Substitutions in a minibinder against a Bacteroidales type I restriction enzyme R protein N-terminal domain-containing protein

The binder covered a patch of strands and loops on this Bacteroidales protein, where lysine and arginine side chains lay among hydrophobic residues and exposed backbone groups. All structures and binding effects described here were computed rather than measured, and may be mistaken.

Target sequence: MEDIFDPLRKKFVRLTPEEQVRQWFIGVLHKTAGVPLTHMMSEVQLHIGGKSLRADIIVYDRKLREVCIVECKEPSVRLDGDVLEQALRYDMAVGVPYICITNGKKTFFFKRASGEGAPYGYMDRLPAYEEMVAAAGQKGII

Starting binder sequence (63 residues): QKMSKEFLRVLEMVKKQLKKEGIPFDEDDIIEYLEEFEEDGYDLSNDEDINYILKMLVKQFRQ

Structure prediction before any mutation:
Amino acid sequence: MEDIFDPLRKKFVRLTPEEQVRQWFIGVLHKTAGVPLTHMMSEVQLHIGGKSLRADIIVYDRKLREVCIVECKEPSVRLDGDVLEQALRYDMAVGVPYICITNGKKTFFFKRASGEGAPYGYMDRLPAYEEMVAAAGQKGII
Amino acid sequence: QKMSKEFLRVLEMVKKQLKKEGIPFDEDDIIEYLEEFEEDGYDLSNDEDINYILKMLVKQFRQ
């Protein structure tokens, strides 16, 4: 099967349907949201607050704070309410300002409400990198 | 393009940290990352920038 170059890991990786979605969304984050490649990582195991979680893409600010976590699914996976709720609850323990969930056909964006333990609200557009960084610096603010 | 003293110093700092943590690496990969950081406006003589670079590259190579 084919390989694709991952600009974040700087190596060729197996081209699966999910990897195709991940690489496409890295492009969206970089070219549309303005996220520098030096501030993204792919397929990252995170250990935050004594919990382990895996991010398909993670965006960092200049202090290495996690500002956005992305979940990528292959296109055949339906993104229904149960799938979205599970992803949001999984990520709530780490407190990142933004969550993106995509299968390449549909993409959902969520912004964390102000306050510790606050829920995520639906957002109808891709947040810019500057918005992500500003939210990380304003702990407890919507 | 000749690598500056600051570039070479940071390169050695990254290599030393990766060796200390037992993380395998190819030096050319570190150089490629450092060049990308410079293109992104990082100052390889600035301690805060160097700290971010070191921490980020340890994360990258550990994966």

The binder's second helix faced target Leu8, Lys10 and Thr38, while its third lay mainly against target His39, Met41, Tyr60, Arg62 and Leu64. Each design was built on and compared with the incumbent, the best design up to that point. Substitutions always refer to the binder.

Design 1 carried Tyr52Leu in the third helix. The tyrosine had hydrogen-bonded to the backbone of target Thr38 and rested against His39, Arg62 and Leu64. Computed binding went down. Of those partners, leucine kept only Leu64, probably because it lacked both the reach of the ring and its hydroxyl.

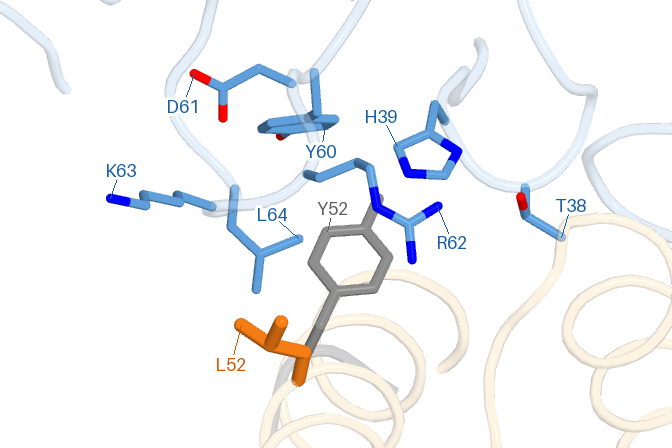
Tyr52Leu near target Thr38, His39, Arg62 and Leu64, with the old side chain in gray, the new one in orange and target residues in blue. In every panel, a dashed line is a polar contact in that particular model; a bond that most other predictions lack is treated as absent in the text.

Design 2 introduced Glu36Arg in the second helix, where glutamate had formed a salt bridge with target Lys10 and touched Thr38. The predicted effect was negative. Arginine bonded to the backbone of target Pro7 and met Leu37 and Thr38, but it brought a positive charge close to Lys10. That repulsion likely outweighed the gains, even though binder Glu32 took up a salt bridge with the lysine.

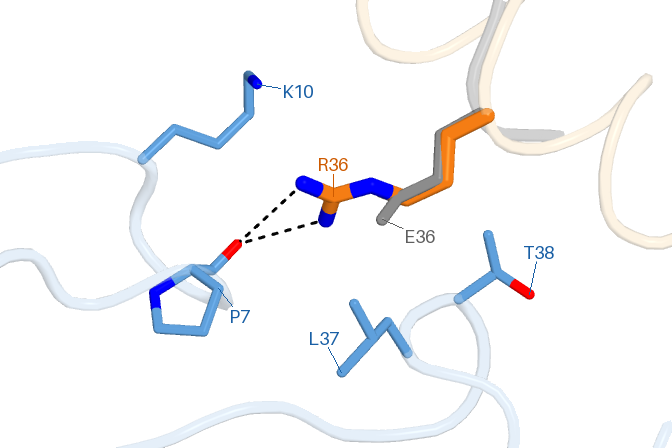
Glu36Arg with target Pro7, Lys10, Leu37 and Thr38.

Design 3 combined Tyr33Asp and Gln63Ile. Tyr33, in the second helix, had hydrogen-bonded to the backbone of target Leu8 and lain against Lys10, while the C-terminal Gln63 had touched target Val44. Predicted affinity was far lower. The complex could not be modelled reliably, so no new contacts could be read and neither substitution could be singled out.

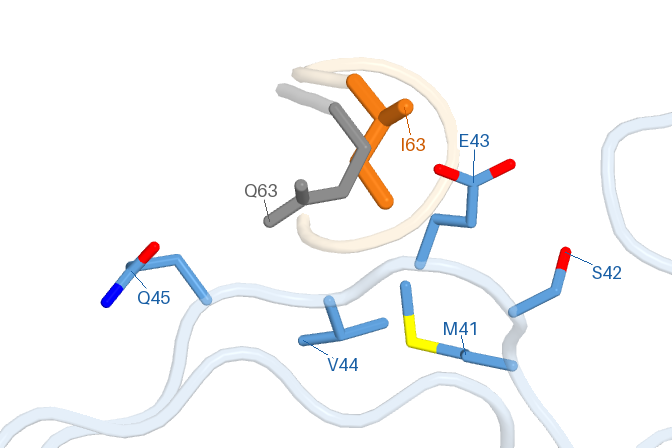
Gln63Ile beside the target stretch from Met41 to Gln45.

Design 4 paired Asp29Gln in the second helix with Lys55Arg in the third. Asp29 had made no consistent contact, and Lys55 had only grazed target Leu64. Computed binding went up, and this design became the incumbent. Gln29 hydrogen-bonded to the backbone of target Lys10, and Arg55 settled against Leu64. Glutamine's greater length and hydrogen-donating amide may have suited that backbone, although this comparison could not divide the credit.

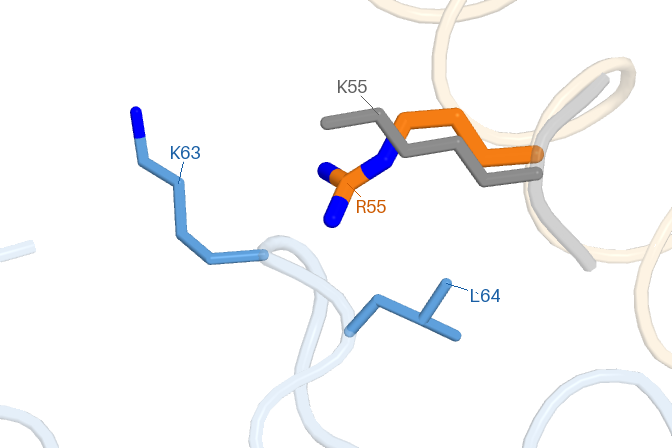
Lys55Arg with target Lys63 and Leu64.

In design 5, Glu32Gln removed the charge from a second-helix residue that leaned on target Lys10. Predicted affinity was essentially unchanged. The glutamine made only a glancing contact with the lysine, suggesting that neither charge nor close packing mattered much here. The incumbent kept Glu32.

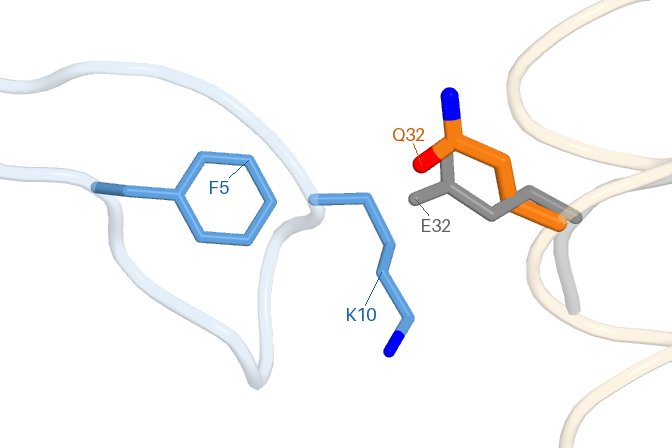
Glu32Gln with target Phe5 and Lys10.

Design 6 made the substitution Gln63Ala at a residue that, in the incumbent, only brushed target Met41, Glu43 and Val44. The predicted effect was neutral, and alanine was not retained. It kept just a faint contact with Met41, so the terminal side chain appeared to contribute little.

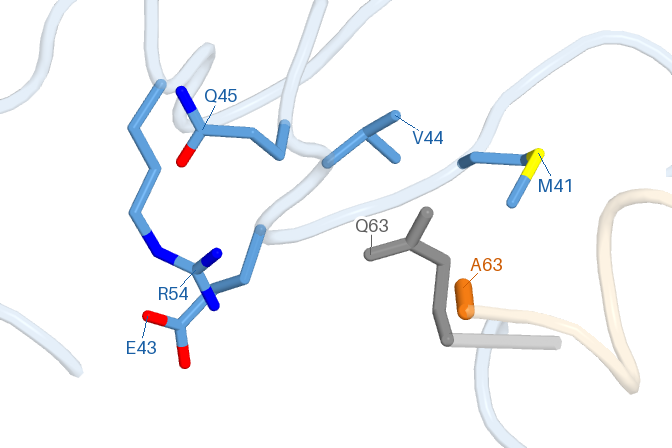
Gln63Ala near target Met41, Glu43 and Val44.

Design 7 joined Tyr33Asp to Met56Leu. Tyr33 had engaged target Leu8 and Lys10, and Met56, in the third helix, had rested on target Met41. The pair was computed to be strongly unfavorable. Asp33 formed a salt bridge with Lys10, and Leu56 reached Met41, Tyr60 and Leu64. However, both Tyr33 and binder Gln60 had bonded to the Leu8 backbone, and these bonds vanished along with the contact from binder Glu32 to Lys10. Loss of the tyrosine was the likelier cause, though it was not isolated.

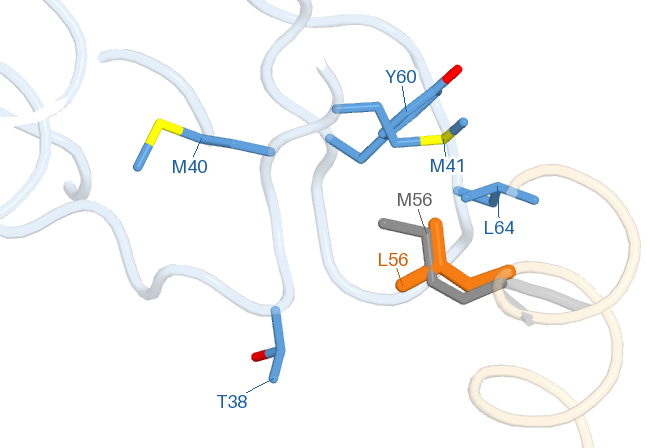
Met56Leu among target Thr38, Met41, Tyr60 and Leu64.

Design 8 used Gln29Trp to replace the glutamine bonded to the backbone of target Lys10. Predicted affinity was lower. Tryptophan lay against the lysine without forming that bond, which suggested that a well-placed polar group was worth more here than a large surface.

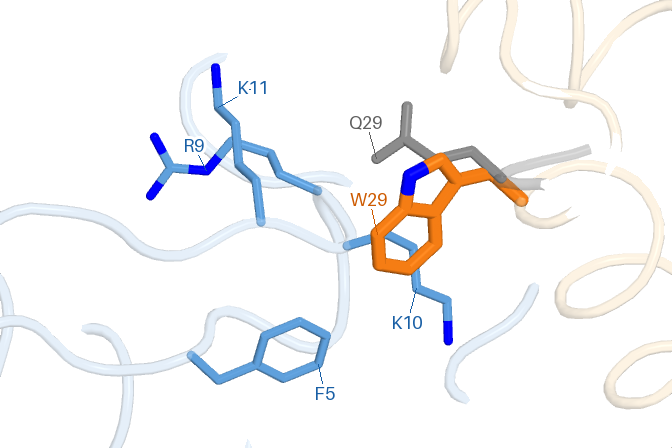
Gln29Trp with target Phe5, Arg9, Lys10 and Lys11.

Design 9 contained Tyr33Gln and Gln63Ile, altering the tyrosine that held target Leu8 and Lys10 and the terminal residue that skimmed Met41, Glu43 and Val44. Computed binding went down sharply. Gln33 still touched Lys10 but missed the Leu8 backbone, binder Glu32 lost its contact with Lys10, and Ile63 rested on Met41. Since position 63 had tolerated alanine, and each design lacking Tyr33 had suffered a large predicted loss, the missing tyrosine was again the probable cause.

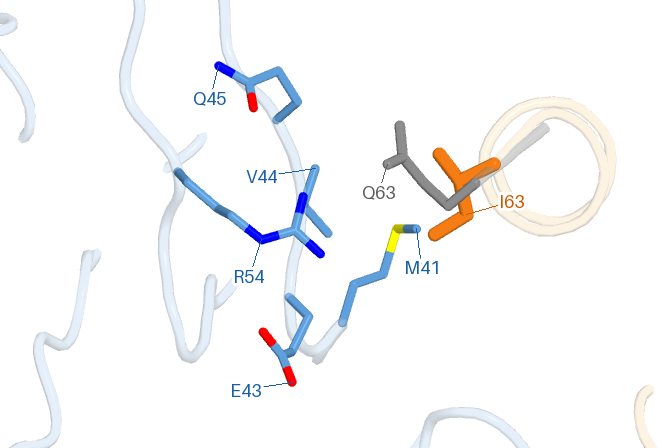
Gln63Ile near target Met41, Glu43, Val44 and Gln45.

Design 10 brought Lys59Met to the third helix, where lysine had lain across target Met41, Tyr60 and Leu64. Computed binding held about level, and Lys59 stayed. Methionine kept the same partners, and binder Gln63 moved against target Val44. This patch apparently used the lysine's hydrocarbon stem rather than its charge.

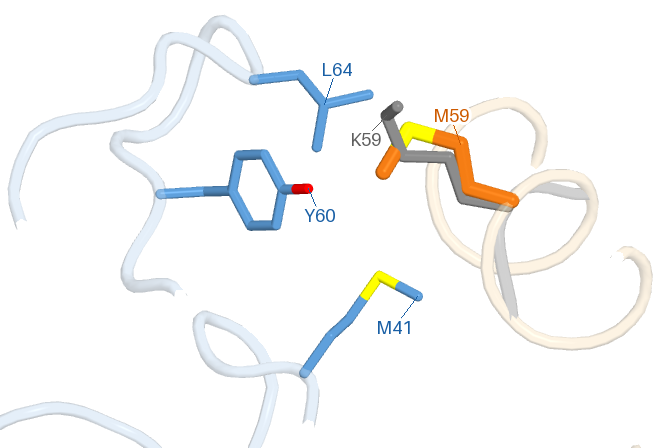
Lys59Met with target Met41, Tyr60 and Leu64.

Design 11 combined Phe37Ser in the second helix with Gln60Val in the third. Phe37 had covered target Thr38, while Gln60 had bonded to the Leu8 backbone and touched Met41. The predicted effect was strongly negative. Serine scarcely reached Thr38, and valine kept only Met41. Binder Tyr33 abandoned Leu8 and Lys10 for Thr38, and binder Glu36 lost touch with Thr38. The tyrosine may have shifted into space vacated by the phenylalanine, but either substitution could have contributed.

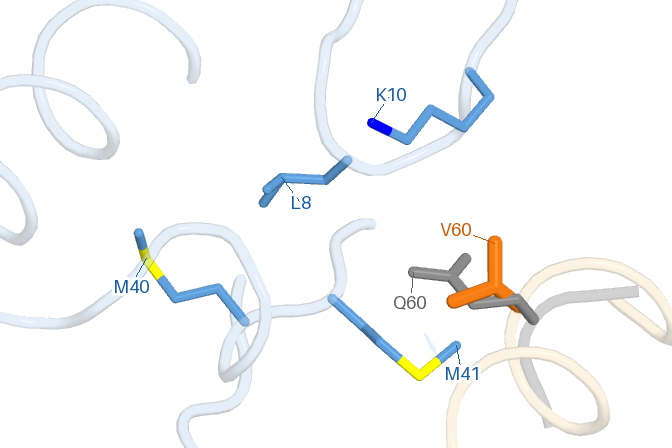
Gln60Val with target Leu8, Lys10, Met40 and Met41.

Design 12 carried Glu36Leu and Phe37Met. Both original residues had touched target Thr38, and Glu36 had also paired with Lys10. Predicted affinity was much lower. The new side chains still met Thr38, but the salt bridge was gone and binder Tyr52 lost contact with target His39. Removing the acid plausibly accounted for part of the drop, and losing the aromatic ring may have added to it.

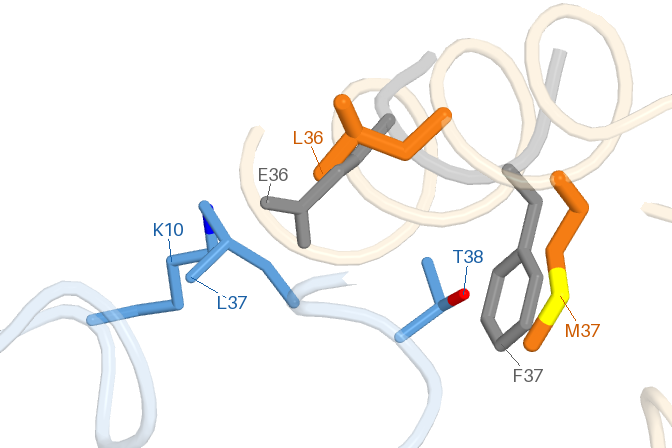
Glu36Leu and Phe37Met with target Lys10, Leu37 and Thr38.

Design 13 coupled Glu32Gln with the reversion Arg55Lys, at residues that had rested on target Lys10 and Leu64, respectively. The computed effect was negligible, and the incumbent stood. Both contacts loosened, while binder Gln63 gained one with target Val44. Because Glu32Gln alone had been neutral, Arg55 seemed dispensable, pointing to Gln29 as the main source of the gain in design 4.

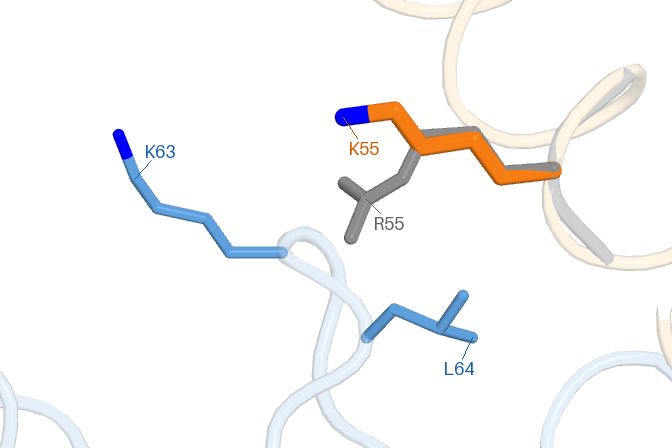
Arg55Lys with target Lys63 and Leu64.

In design 14, Glu36Asp shortened the acid that bridged to target Lys10 and touched Thr38. The substitution was computed to be favorable and entered the incumbent. Aspartate kept the salt bridge but no longer touched Thr38. Binder Asp40 gained a bond to the Thr38 backbone, and binder Gln63 met target Val44 and bonded to the Gln45 backbone. The shorter acid may have let the binder sit more snugly while preserving the charge pair.

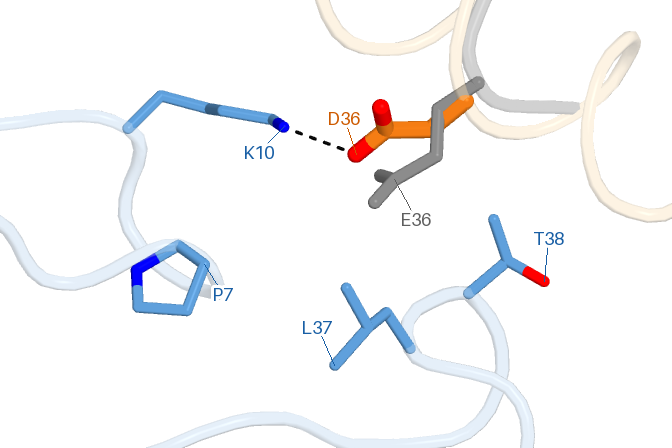
Glu36Asp with target Pro7, Lys10, Leu37 and Thr38.

Design 15 exchanged aromatic rings through Phe37Trp and Tyr52His. Phe37 had lain on target Thr38, and Tyr52 had bonded to that residue's backbone while touching His39, Arg62 and Leu64. Computed binding went down. Trp37 met Thr38 and His39, and His52 bonded to His39 and kept Arg62 and Leu64. Despite some new contacts elsewhere, the bonds from binder positions 52 and 40 to the Thr38 backbone disappeared, and binder Lys59 left Leu64. As in design 1, the missing tyrosine hydroxyl was a plausible cause, though the bulk of tryptophan could also have mattered.

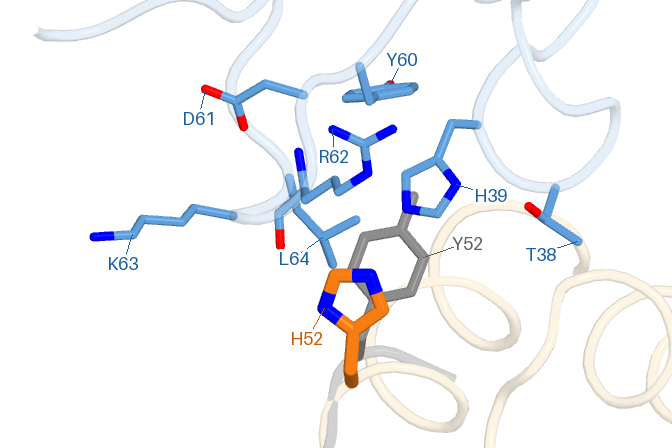
Tyr52His near target Thr38, His39, Arg62 and Leu64.

Design 16 introduced Asp40Glu and Met56Phe. Asp40, in the second helix, had hydrogen-bonded to the side chain and backbone of target Thr38, and Met56 had touched target Met41, Tyr60 and Leu64. Predicted affinity was higher, making this the new incumbent. Glu40 gave up those bonds and rested on target Pro36, while Phe56 spanned Thr38, Met41 and Leu64. Binder Gln29 and Arg55 gained bonds to the backbones of target Arg9 and Lys63, respectively. The phenyl ring may have filled the largely hydrophobic patch better, but neither substitution was tested alone.

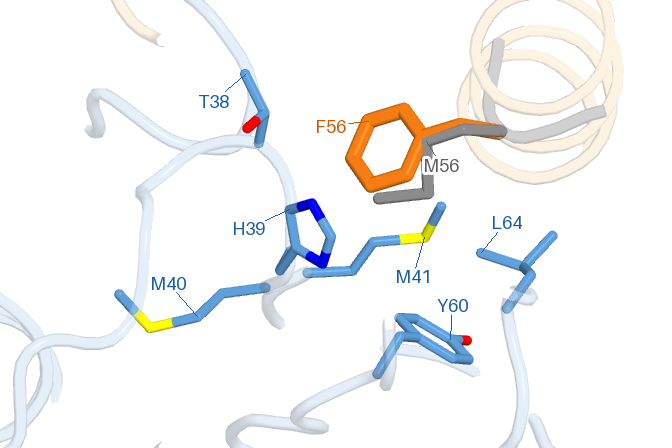
Met56Phe among target Thr38, Met41, Tyr60 and Leu64.

Design 17 paired Lys5Pro, at a first-helix position with no lasting target contact, with Gln60Arg, at a residue bonded to the backbone of target Leu8. Computed binding was about the same, and neither substitution was kept. Pro5 likewise made no regular contact. Arg60 lay against target Met41 and bonded to the Ser42 backbone, perhaps trading one backbone bond for another of similar value.

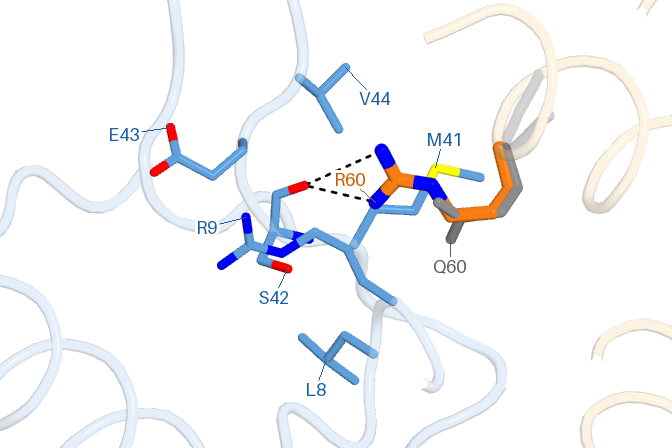
Gln60Arg near target Leu8, Met41 and Ser42.

The best design overall was design 16, carrying Asp29Gln, Glu36Asp, Asp40Glu, Lys55Arg and Met56Phe. Its interface was modelled with confidence, and its predicted affinity was far higher than that of the starting binder.

Final binder sequence: QKMSKEFLRVLEMVKKQLKKEGIPFDEDQIIEYLEDFEEEGYDLSNDEDINYILRFLVKQFRQ

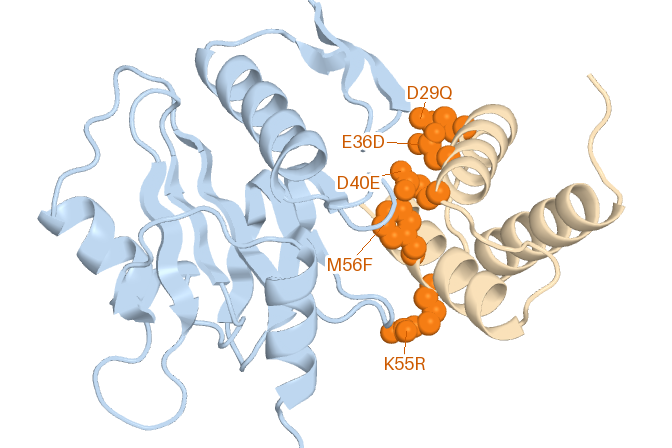
The final complex, with the target in pale blue, the binder in pale orange and side chains that differ from the start as orange spheres.

Overall, the predictions favored a binder that reached the target's exposed backbone and complemented its Lys10. On the second helix, this meant glutamine at position 29 for the Arg9 and Lys10 backbone, tyrosine at 33 for the Leu8 backbone, and an acid at 36, preferably aspartate, for the Lys10 charge. Phe37 over target Thr38 appeared worth keeping, though it was never changed alone. On the third helix, they favored tyrosine at 52 for the Thr38 backbone, and nonpolar bulk against target Met41 and Leu64, supplied by Phe56 (introduced alongside Glu40) and a long side chain at 59. Binder positions 32, 55 and 63 tolerated some variation, and position 60 accepted arginine as well as glutamine. The predictions argued against a positive charge at 36, tryptophan at 29, a small polar residue at 37, and replacing either Tyr33 or Tyr52 with a side chain that missed its backbone partner.